The target is the C-terminal domain of the RNA polymerase alpha chain from Paenibacillus.

Target sequence: MSEHTIIPLTISHSLIAAEWDSERNKKLTPDDVHAASHRRAWWVCQYGHVEFNPVRIRVRDIGCAACKSARWKKEMAERIKLRHELEGTFKDLEYHPEMSLKEIFKVTTPMEGSLDDLINKKVEARIYNCLLRARLDTVDEILELNYEELCRVRNLGDLSIRRLYEVLKDYASKNADSLSSES

Starting minibinder sequence: SKYTDLELQKYSPQFFDPLDELLEQGKPEYTPEEIRERFPGLTDEQVEFLQALYNLVYPDYLKEQEEEAAE

Folding the sequences together gives this model.
């Protein structure tokens, strides 16, 4: 077994790395840091908000802090729309291997649920055991994966990935409503 | 190690708080028993993950501290 090697932020968290403000960061690049780095850096989001934070904080908080309150109102409206339009196909996953399941299903807030809530281990034992072995314990963790990462899960073949996709699609459509409604 | 480099570093954010506590103490290494004592809610698998993550990050953390101080 090789020793572990630091992986650049651009590889582990490409969407976060894309918010790197190269002009303000000068000689420091997203290839020079990793996801747990305490190095502080400048970030600019797609709406132009400029922030200065340690890399690990940007990763932990999943992007721009300034967007979150205004974004919540927009996300509520889009979540309702997404529920009606959750039509992602397995081909979207293959054609865009860098896009996470979260992005394909257009899930914008953390989704509740454990692996046990998602997968019936008596019916889908193969898929369940592959995910458990990979330490994918929550729905939200699985939704962060893209096709390339799914293909790297040991013993998870193309048919199992397709089945997992369908299970997640169904789960996401059923559970999107629980965030939007107050009884 | 039973984790790939990507697995260790992609899923690390859920461990950033306990990682920071270990880095603040700053020992060159921690045994699984020391980690378990400090964080009794972690499973055995989570303890192994955190230990592997710490061993990967600690040398780079020291380097980053030196570079920040020299600014």
């Amino acid at each position: 077994m090789s020793e572990h090697t630091i992986i650049p932020l651009t590889i582990s968290h490409s969407l976060i790395a894309a918010e790197w403000d190269s002009e303000r960061n000068k000689k420091l690049t997203p290839d020079d840091v990793h996801a747990a780095s305490h190095r502080r850096a400048w970030w600019v989001c797609q709406y132009g908000h400029v922030e200065f934070n340690p890399v690990r904080i940007r990763v932990r908080d999943i992007g721009c802090a300034a967007c979150k309150s205004a974004r919540w109102k927009k996300e509520m409206a889009e979540r309702i729309k997404l529920r009606h339009e959750l039509e992602g196909t397995f081909k979207d996953l293959e054609y865009h291997p860098e896009m996470s399941l979260k992005e394909i299903f257009k899930v914008t807030t953390p989704m509740e649920g454990s692996l046990d809530d998602l997968i019936n281990k008596k019916v889908e034992a193969r898929i369940y055991n592959c995910l458990l072995r990979a330490r994918l314990d929550t729905v939200d963790e699985i939704l962060e994966l893209n096709y390339e990462e799914l293909c790297r899960v040991r013993n998870l073949g193309d048919l199992s990935i397709r089945r997992l996709y369908e299970v997640l699609k169904d789960y996401a459509s059923k559970n999107a409503d629980s965030l939007s409604s107050e009884s | 190690s039973k984790y790939t480099d990507l697995e260790l570093q992609k899923y690390s954010p859920q461990f950033f708080d306990p990682l920071d506590e270990l880095l603040e103490q700053g020992k060159p290494e921690y045994t699984p028993e020391e980690i378990r004592e400090r964080f009794p809610g972690l499973t055995d698998e989570q303890v192994e993950f955190l230990q592997a993550l710490y061993n990967l990050v600690y040398p780079d953390y020291l380097k980053e501290q030196e570079e920040e101080a020299a600014e």

Every structure described here, and every gain, loss or tie, is a computed estimate rather than a measurement.

The first mutant, p.Lys10Arg, is predicted to destabilize the complex. Binder Lys10, in helix 1, hydrogen-bonds to the backbone of target Ser12 and, through its own backbone, to target His13. Arginine keeps the charge, yet the model cannot place this mutant reliably, so the cause is unclear. The starting design remains the baseline.

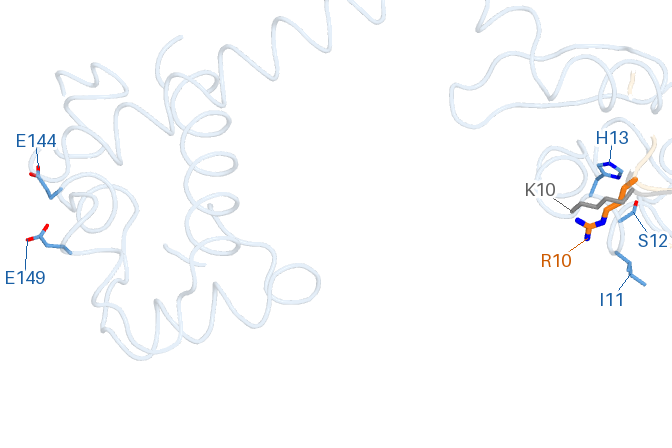
Binder edit p.Lys10Arg near target Ser12 and His13, with the old side chain gray, the new one orange and target residues blue. Here and below, any dashes link polar atoms that lie close in one sampled model; only those that persist from model to model count as bonds in the text.

In helix 3, p.Asp60Tyr is predicted to be neutral. Binder Asp60 hydrogen-bonds to target His34, whereas tyrosine packs against target Ile6. A nonpolar contact seems to offset the lost polar one, and the aspartate stays.

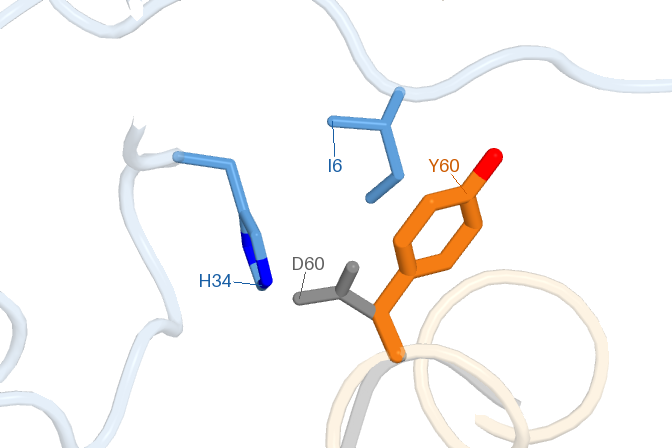
The p.Asp60Tyr edit by target Ile6 and His34, with the old binder overlaid on the new pose.

With p.Gln9Met + p.Gln65Met, the modelled interface improves. Binder Gln9, in helix 1, hydrogen-bonds to the backbone of target Thr5 and Ile7 and packs against Ile6 and Ile7. Methionine gives up those bonds but keeps the packing and extends it to target His34. Binder Asp60 gains contact with target Ile6, while binder Ser1 loses target His4 and binder Asp5 loses its bond to target Thr5. Position 65, in helix 3, has no lasting contact either way. A flexible, nonpolar Met9 plausibly suits the isoleucines, but neither edit is tested alone. This mutant becomes the baseline.

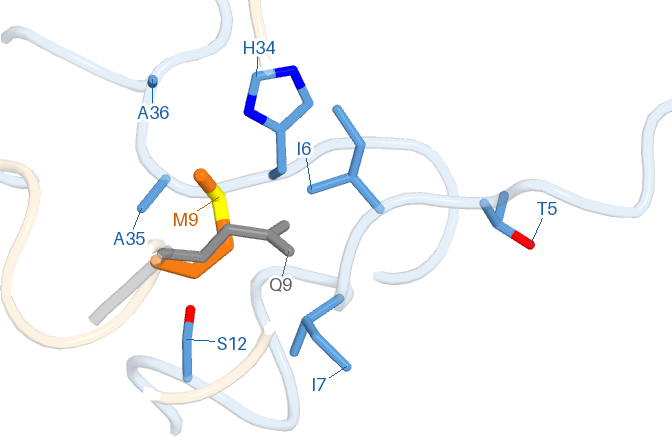
The p.Gln9Met edit among target Ile6, Ile7 and His34.

The pair p.Asp20Glu + p.Glu64Tyr is predicted to be strongly deleterious. Binder Asp20, in helix 1, forms a salt bridge with target Arg56, and binder Glu64, in helix 3, hydrogen-bonds to target Ser37 and the His38 backbone. No dependable pose emerges for the mutant. The longer acid or the bulky ring could disturb these bonds, and both edits are dropped.

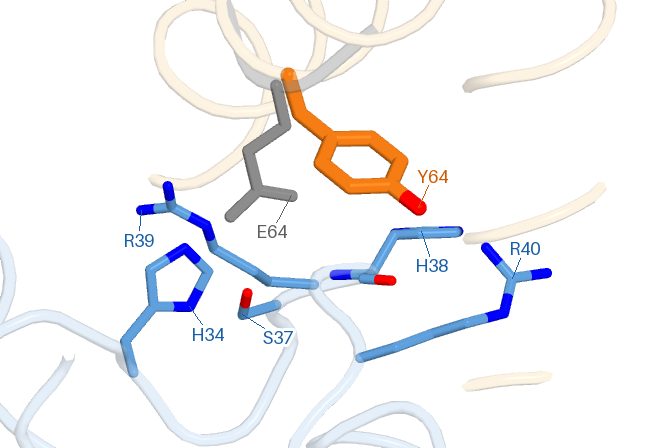
The p.Glu64Tyr edit, overlaid on the baseline pose, near target Ser37, His38 and Arg39.

Tried on the current baseline, p.Asp60Tyr leaves predicted stability about the same. Binder Asp60 now touches target Ile6 as well as bonding to His34, and tyrosine keeps only the Ile6 contact. That hydrogen bond appears replaceable, though nothing is gained, so Asp60 remains.

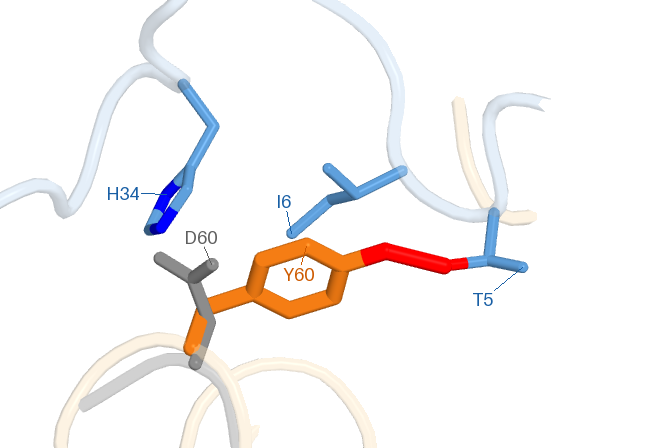
The p.Asp60Tyr edit beside target Thr5, Ile6 and His34.

Under p.Ser12Ala + p.Pro59Glu, the modelled interface deteriorates sharply. Binder Ser12, in helix 1, only grazes target Ala35, and binder Pro59, in helix 3, makes no persistent contact. Such sparse contacts do not explain why the mutant lacks a trustworthy pose. Neither edit is kept.

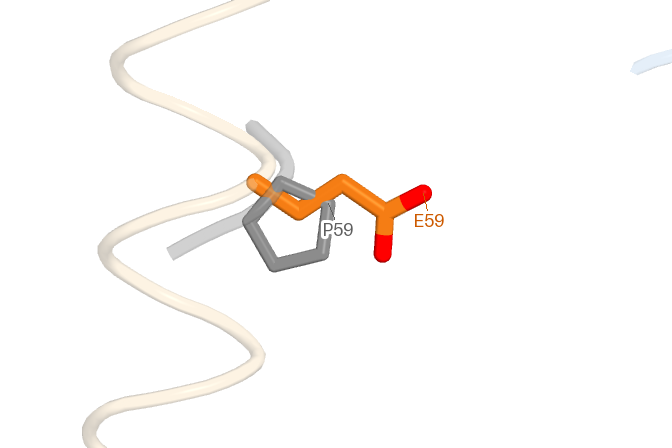
The p.Pro59Glu edit, overlaid on the baseline pose, with no target residue close enough to draw.

By the model, p.Leu6Glu + p.Ser12Ala is far less likely to bind. Binder Leu6, in helix 1, rests against target Ile7 and Ser12, and the mutant cannot be placed with confidence. A charge probably suits the isoleucine poorly. However, p.Ser12Ala also appears in the previous mutant, so it could account for both losses. The baseline holds.

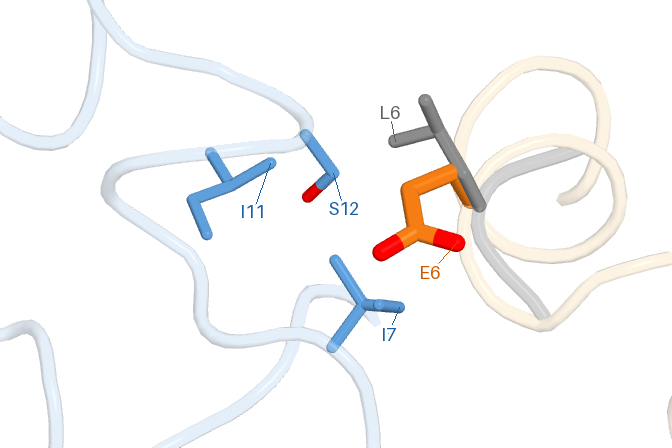
The p.Leu6Glu edit, overlaid on the baseline pose, near target Ile7, Ile11 and Ser12.

On its own, p.Asp20Lys is predicted to destabilize the complex severely. It replaces the binder's acidic partner for target Arg56 with a positive charge, and no reliable pose results. A lost salt bridge and repulsion are likely causes. Since glutamate also fares badly, albeit with a second edit, length may matter too. Asp20 is retained.

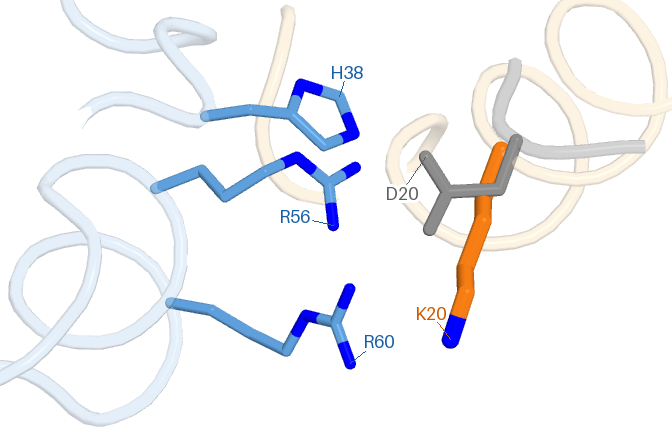
The p.Asp20Lys edit, overlaid on the baseline pose, near target His38, Arg56 and Arg60.

The helix 1 edit p.Phe16Glu is predicted to be deleterious. Binder Phe16 packs against target Ala36, Arg56 and Arg60. Glutamate loses Ala36 but still touches both arginines and forms a salt bridge with Arg56. Other contacts shift, with binder Leu6 leaving target Ile7. Arginine has a long hydrocarbon stem, and covering it with a nonpolar group may be worth more here than pairing with its charge. The edit is discarded.

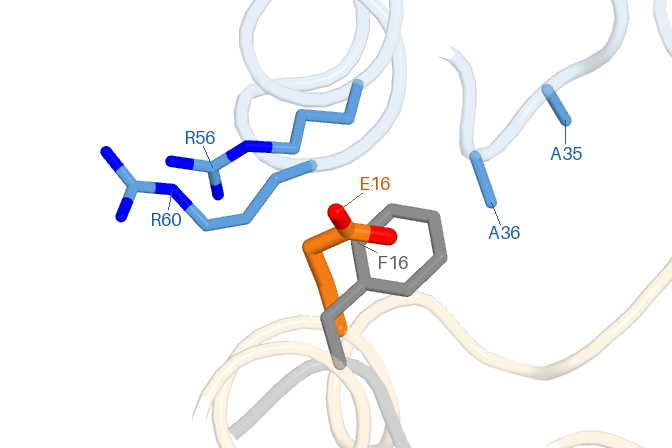
The p.Phe16Glu edit among target Ala36, Arg56 and Arg60.

Late in helix 3, p.Glu67Asp has a neutral predicted effect. Both acids form a salt bridge with target Arg39, whose flexibility presumably accommodates either length. The baseline keeps Glu67.

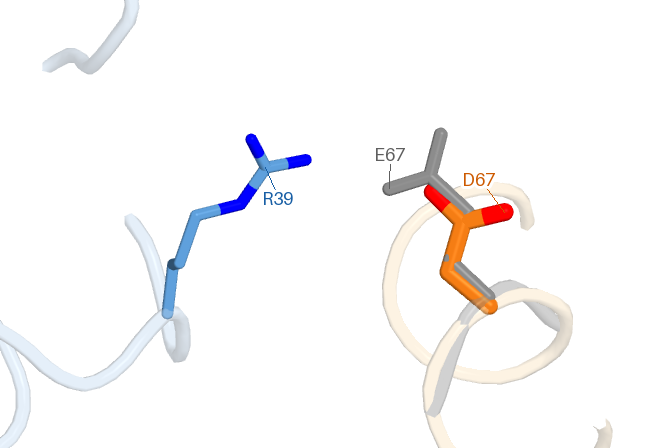
The p.Glu67Asp edit beside target Arg39.

Combining p.Met9Ser + p.Arg38Gln makes the modelled interface deteriorate greatly. Binder Met9 packs against target Ile6, Ile7 and His34, while binder Arg38, in helix 2, has no regular target contact. The mutant's placement is uncertain. Serine is probably too short to span Met9's partners, though the second edit may contribute. Both are set aside.

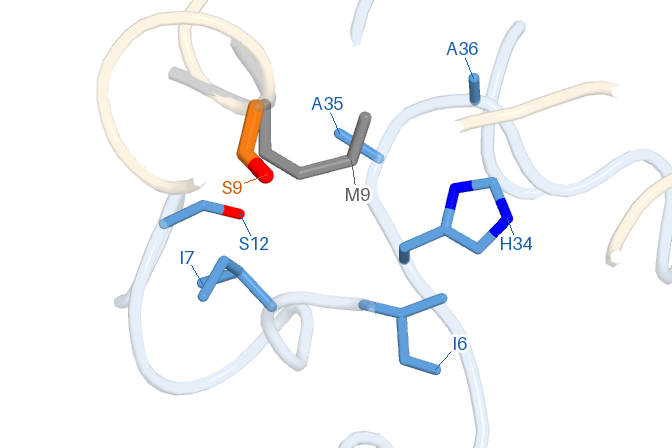
The p.Met9Ser edit near target Ile6, Ile7 and His34.

For p.Glu68Leu, predicted binding is essentially unchanged. Binder Glu68, near the end of helix 3, forms a salt bridge with target Arg40, and leucine finds no lasting partner. The bridge seems to add little, as is common for exposed ion pairs. The edit is not adopted.

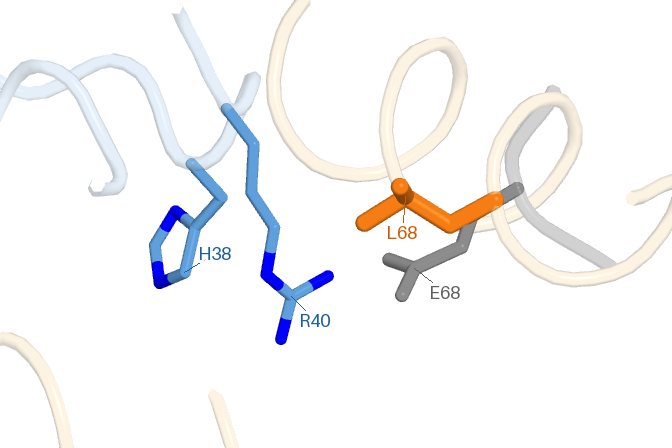
The p.Glu68Leu edit near target His38 and Arg40.

Next comes p.Lys10Arg again, and this time it is predicted to be neutral. The binder's backbone hydrogen bond to target His13 gives way to packing against target Ser12, and binder Glu68 loses its bridge to target Arg40. The contrast with the first mutant suggests that an edit's effect depends on the surrounding sequence. Lys10 stays.

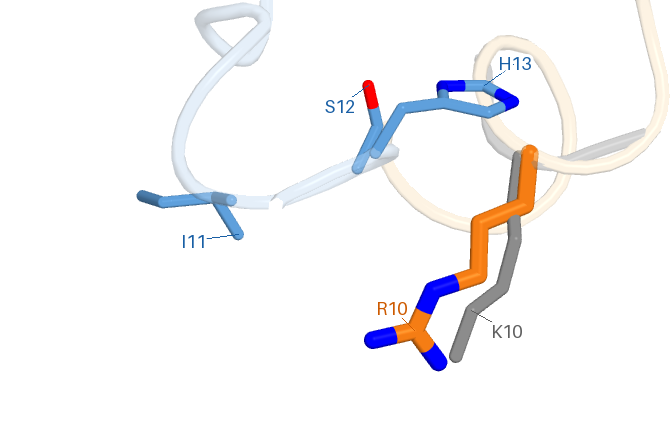
The p.Lys10Arg edit beside target Ile11, Ser12 and His13.

The mutant p.Phe16Val is predicted to stabilize the complex. Valine loses target Ala36 but still packs against Arg56 and Arg60. Binder Tyr11 gains packing and a hydrogen bond at target Ala35, and binder Lys10 trades target His13 for Ser12, while binder Pro13 leaves target Val59 and the Glu68 bridge lapses. Glutamate at position 16 causes several similar shifts, so valine's advantage may lie in being both compact and nonpolar. This is the new baseline.

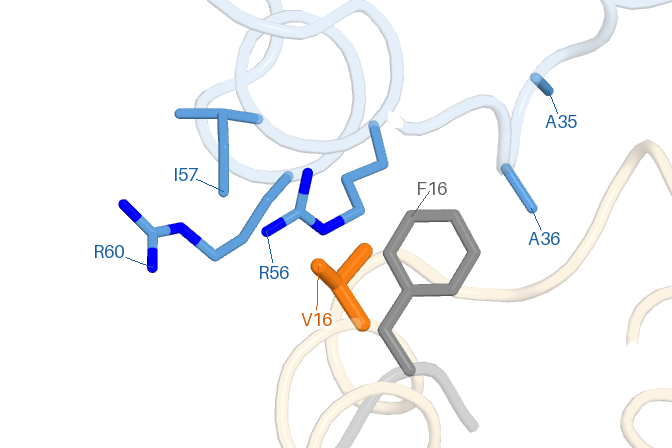
The p.Phe16Val edit among target Ala36, Arg56 and Arg60.

With p.Met9Glu, the binder is much less likely to bind, by the model. Methionine's packing against target Ile6, Ile7 and His34 gives way to a pose too uncertain to interpret. The original, uncharged glutamine is accommodated here, which suggests that the trouble is burying a charge against the isoleucines. Met9 remains.

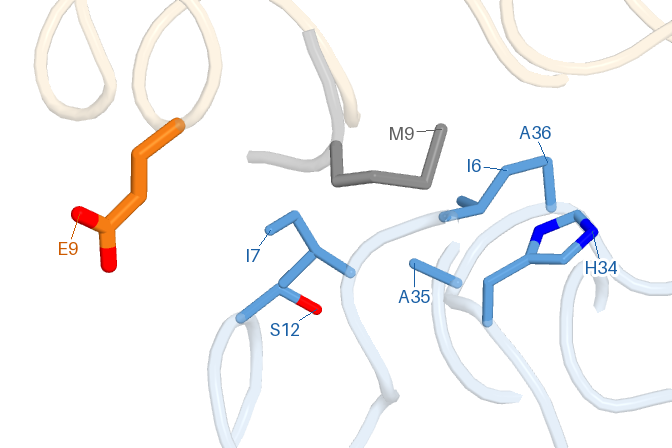
The p.Met9Glu edit, overlaid on the baseline pose, among target Ile6, Ile7 and His34.

Further along helix 1, p.Leu23Phe makes little predicted difference. Binder Leu23 just brushes target His38, whereas phenylalanine packs against it. Binder Lys10 and Pro13 gain contacts with target His13, and Pro13 with Val59, but binder Tyr11 loses target Ala35 and Ala36. These changes seem to cancel, and the baseline stands.

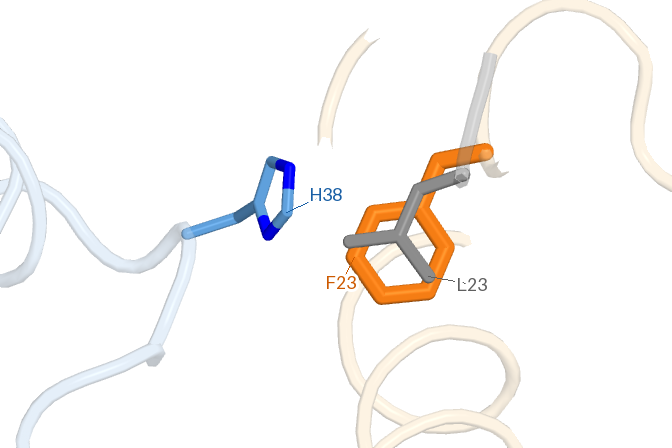
The p.Leu23Phe edit beside target His38.

The double mutant p.Met9Glu + p.Lys10Tyr is predicted to be highly deleterious. It alters the binder residue packed against target Ile6, Ile7 and His34 and its neighbour on target Ser12, and yields no credible pose. Glu9 alone is enough for such a loss, so all we learn about tyrosine is that it offers no rescue. Neither edit is carried forward.

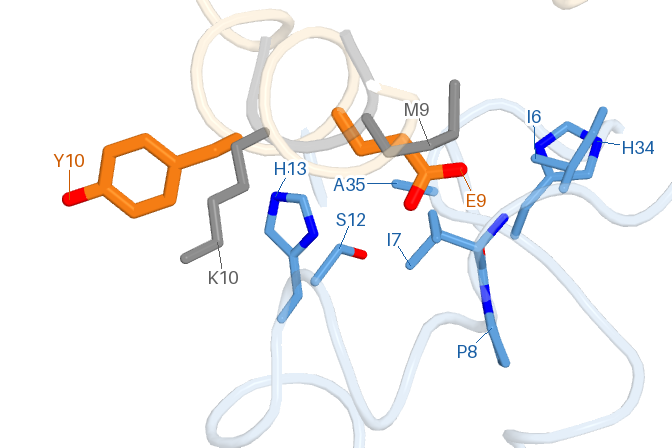
The p.Met9Glu + p.Lys10Tyr edits, overlaid on the baseline pose, near target Ile6, Ile7, Ser12 and His34.

With p.Pro13Gly, the modelled interface improves greatly. Binder Pro13, in helix 1, packs against target Arg60 and Ile62, while glycine only skims Val59 and Arg60. Binder Met9 gains target Ala35, binder Lys10 regains its backbone bond to target His13, and binder Tyr11 loses Ala35 and Ala36. Glycine's own contacts do not explain the gain. Removing proline's rigid ring may let the helix settle more comfortably against the target. The edit is kept.

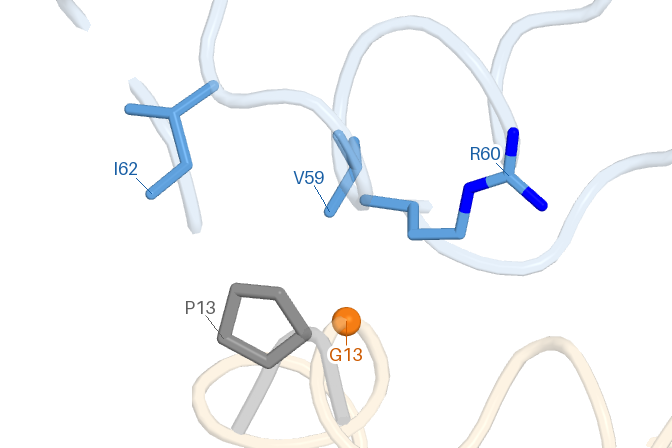
The p.Pro13Gly edit near target Val59, Arg60 and Ile62.

This mutant is the best overall, carrying p.Gln9Met + p.Pro13Gly + p.Phe16Val + p.Gln65Met. Its interface is confidently modelled, and it is predicted to bind far better than the starting design.

Final sequence: SKYTDLELMKYSGQFVDPLDELLEQGKPEYTPEEIRERFPGLTDEQVEFLQALYNLVYPDYLKEMEEEAAE

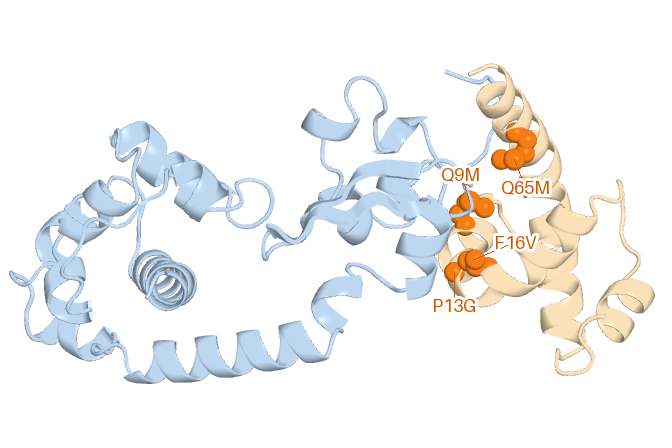
The whole final complex, with the target pale blue, the binder pale orange and side chains that differ from the start as orange spheres.

The predictions favor a binder whose helix 1 covers the nonpolar patch at target Ile6 and Ile7. Binder position 9 is best served by a long, uncharged side chain such as methionine, which also reaches target His34 and Ala35, with Leu6 packing alongside. Facing the target's arginines, the model prefers glycine at binder position 13, compact valine at 16 and aspartate at 20 to pair with Arg56. Binder Asp17 adds a salt bridge to target Arg60, though it is never varied.

In helix 3, binder Leu56 and Asp60 touch target Ile6, Val57 meets target His34 and Ala36, Tyr61 and Met65 lie against target His38, and Glu64 hydrogen-bonds to target Ser37 and the His38 backbone. Binder positions 23, 60, 67 and 68 tolerate the replacements tried. The predictions argue against glutamate at 9 or 16 and lysine at 20, and they advise caution at 6, 12, 38, 59 and 64, where the evidence comes only from paired edits.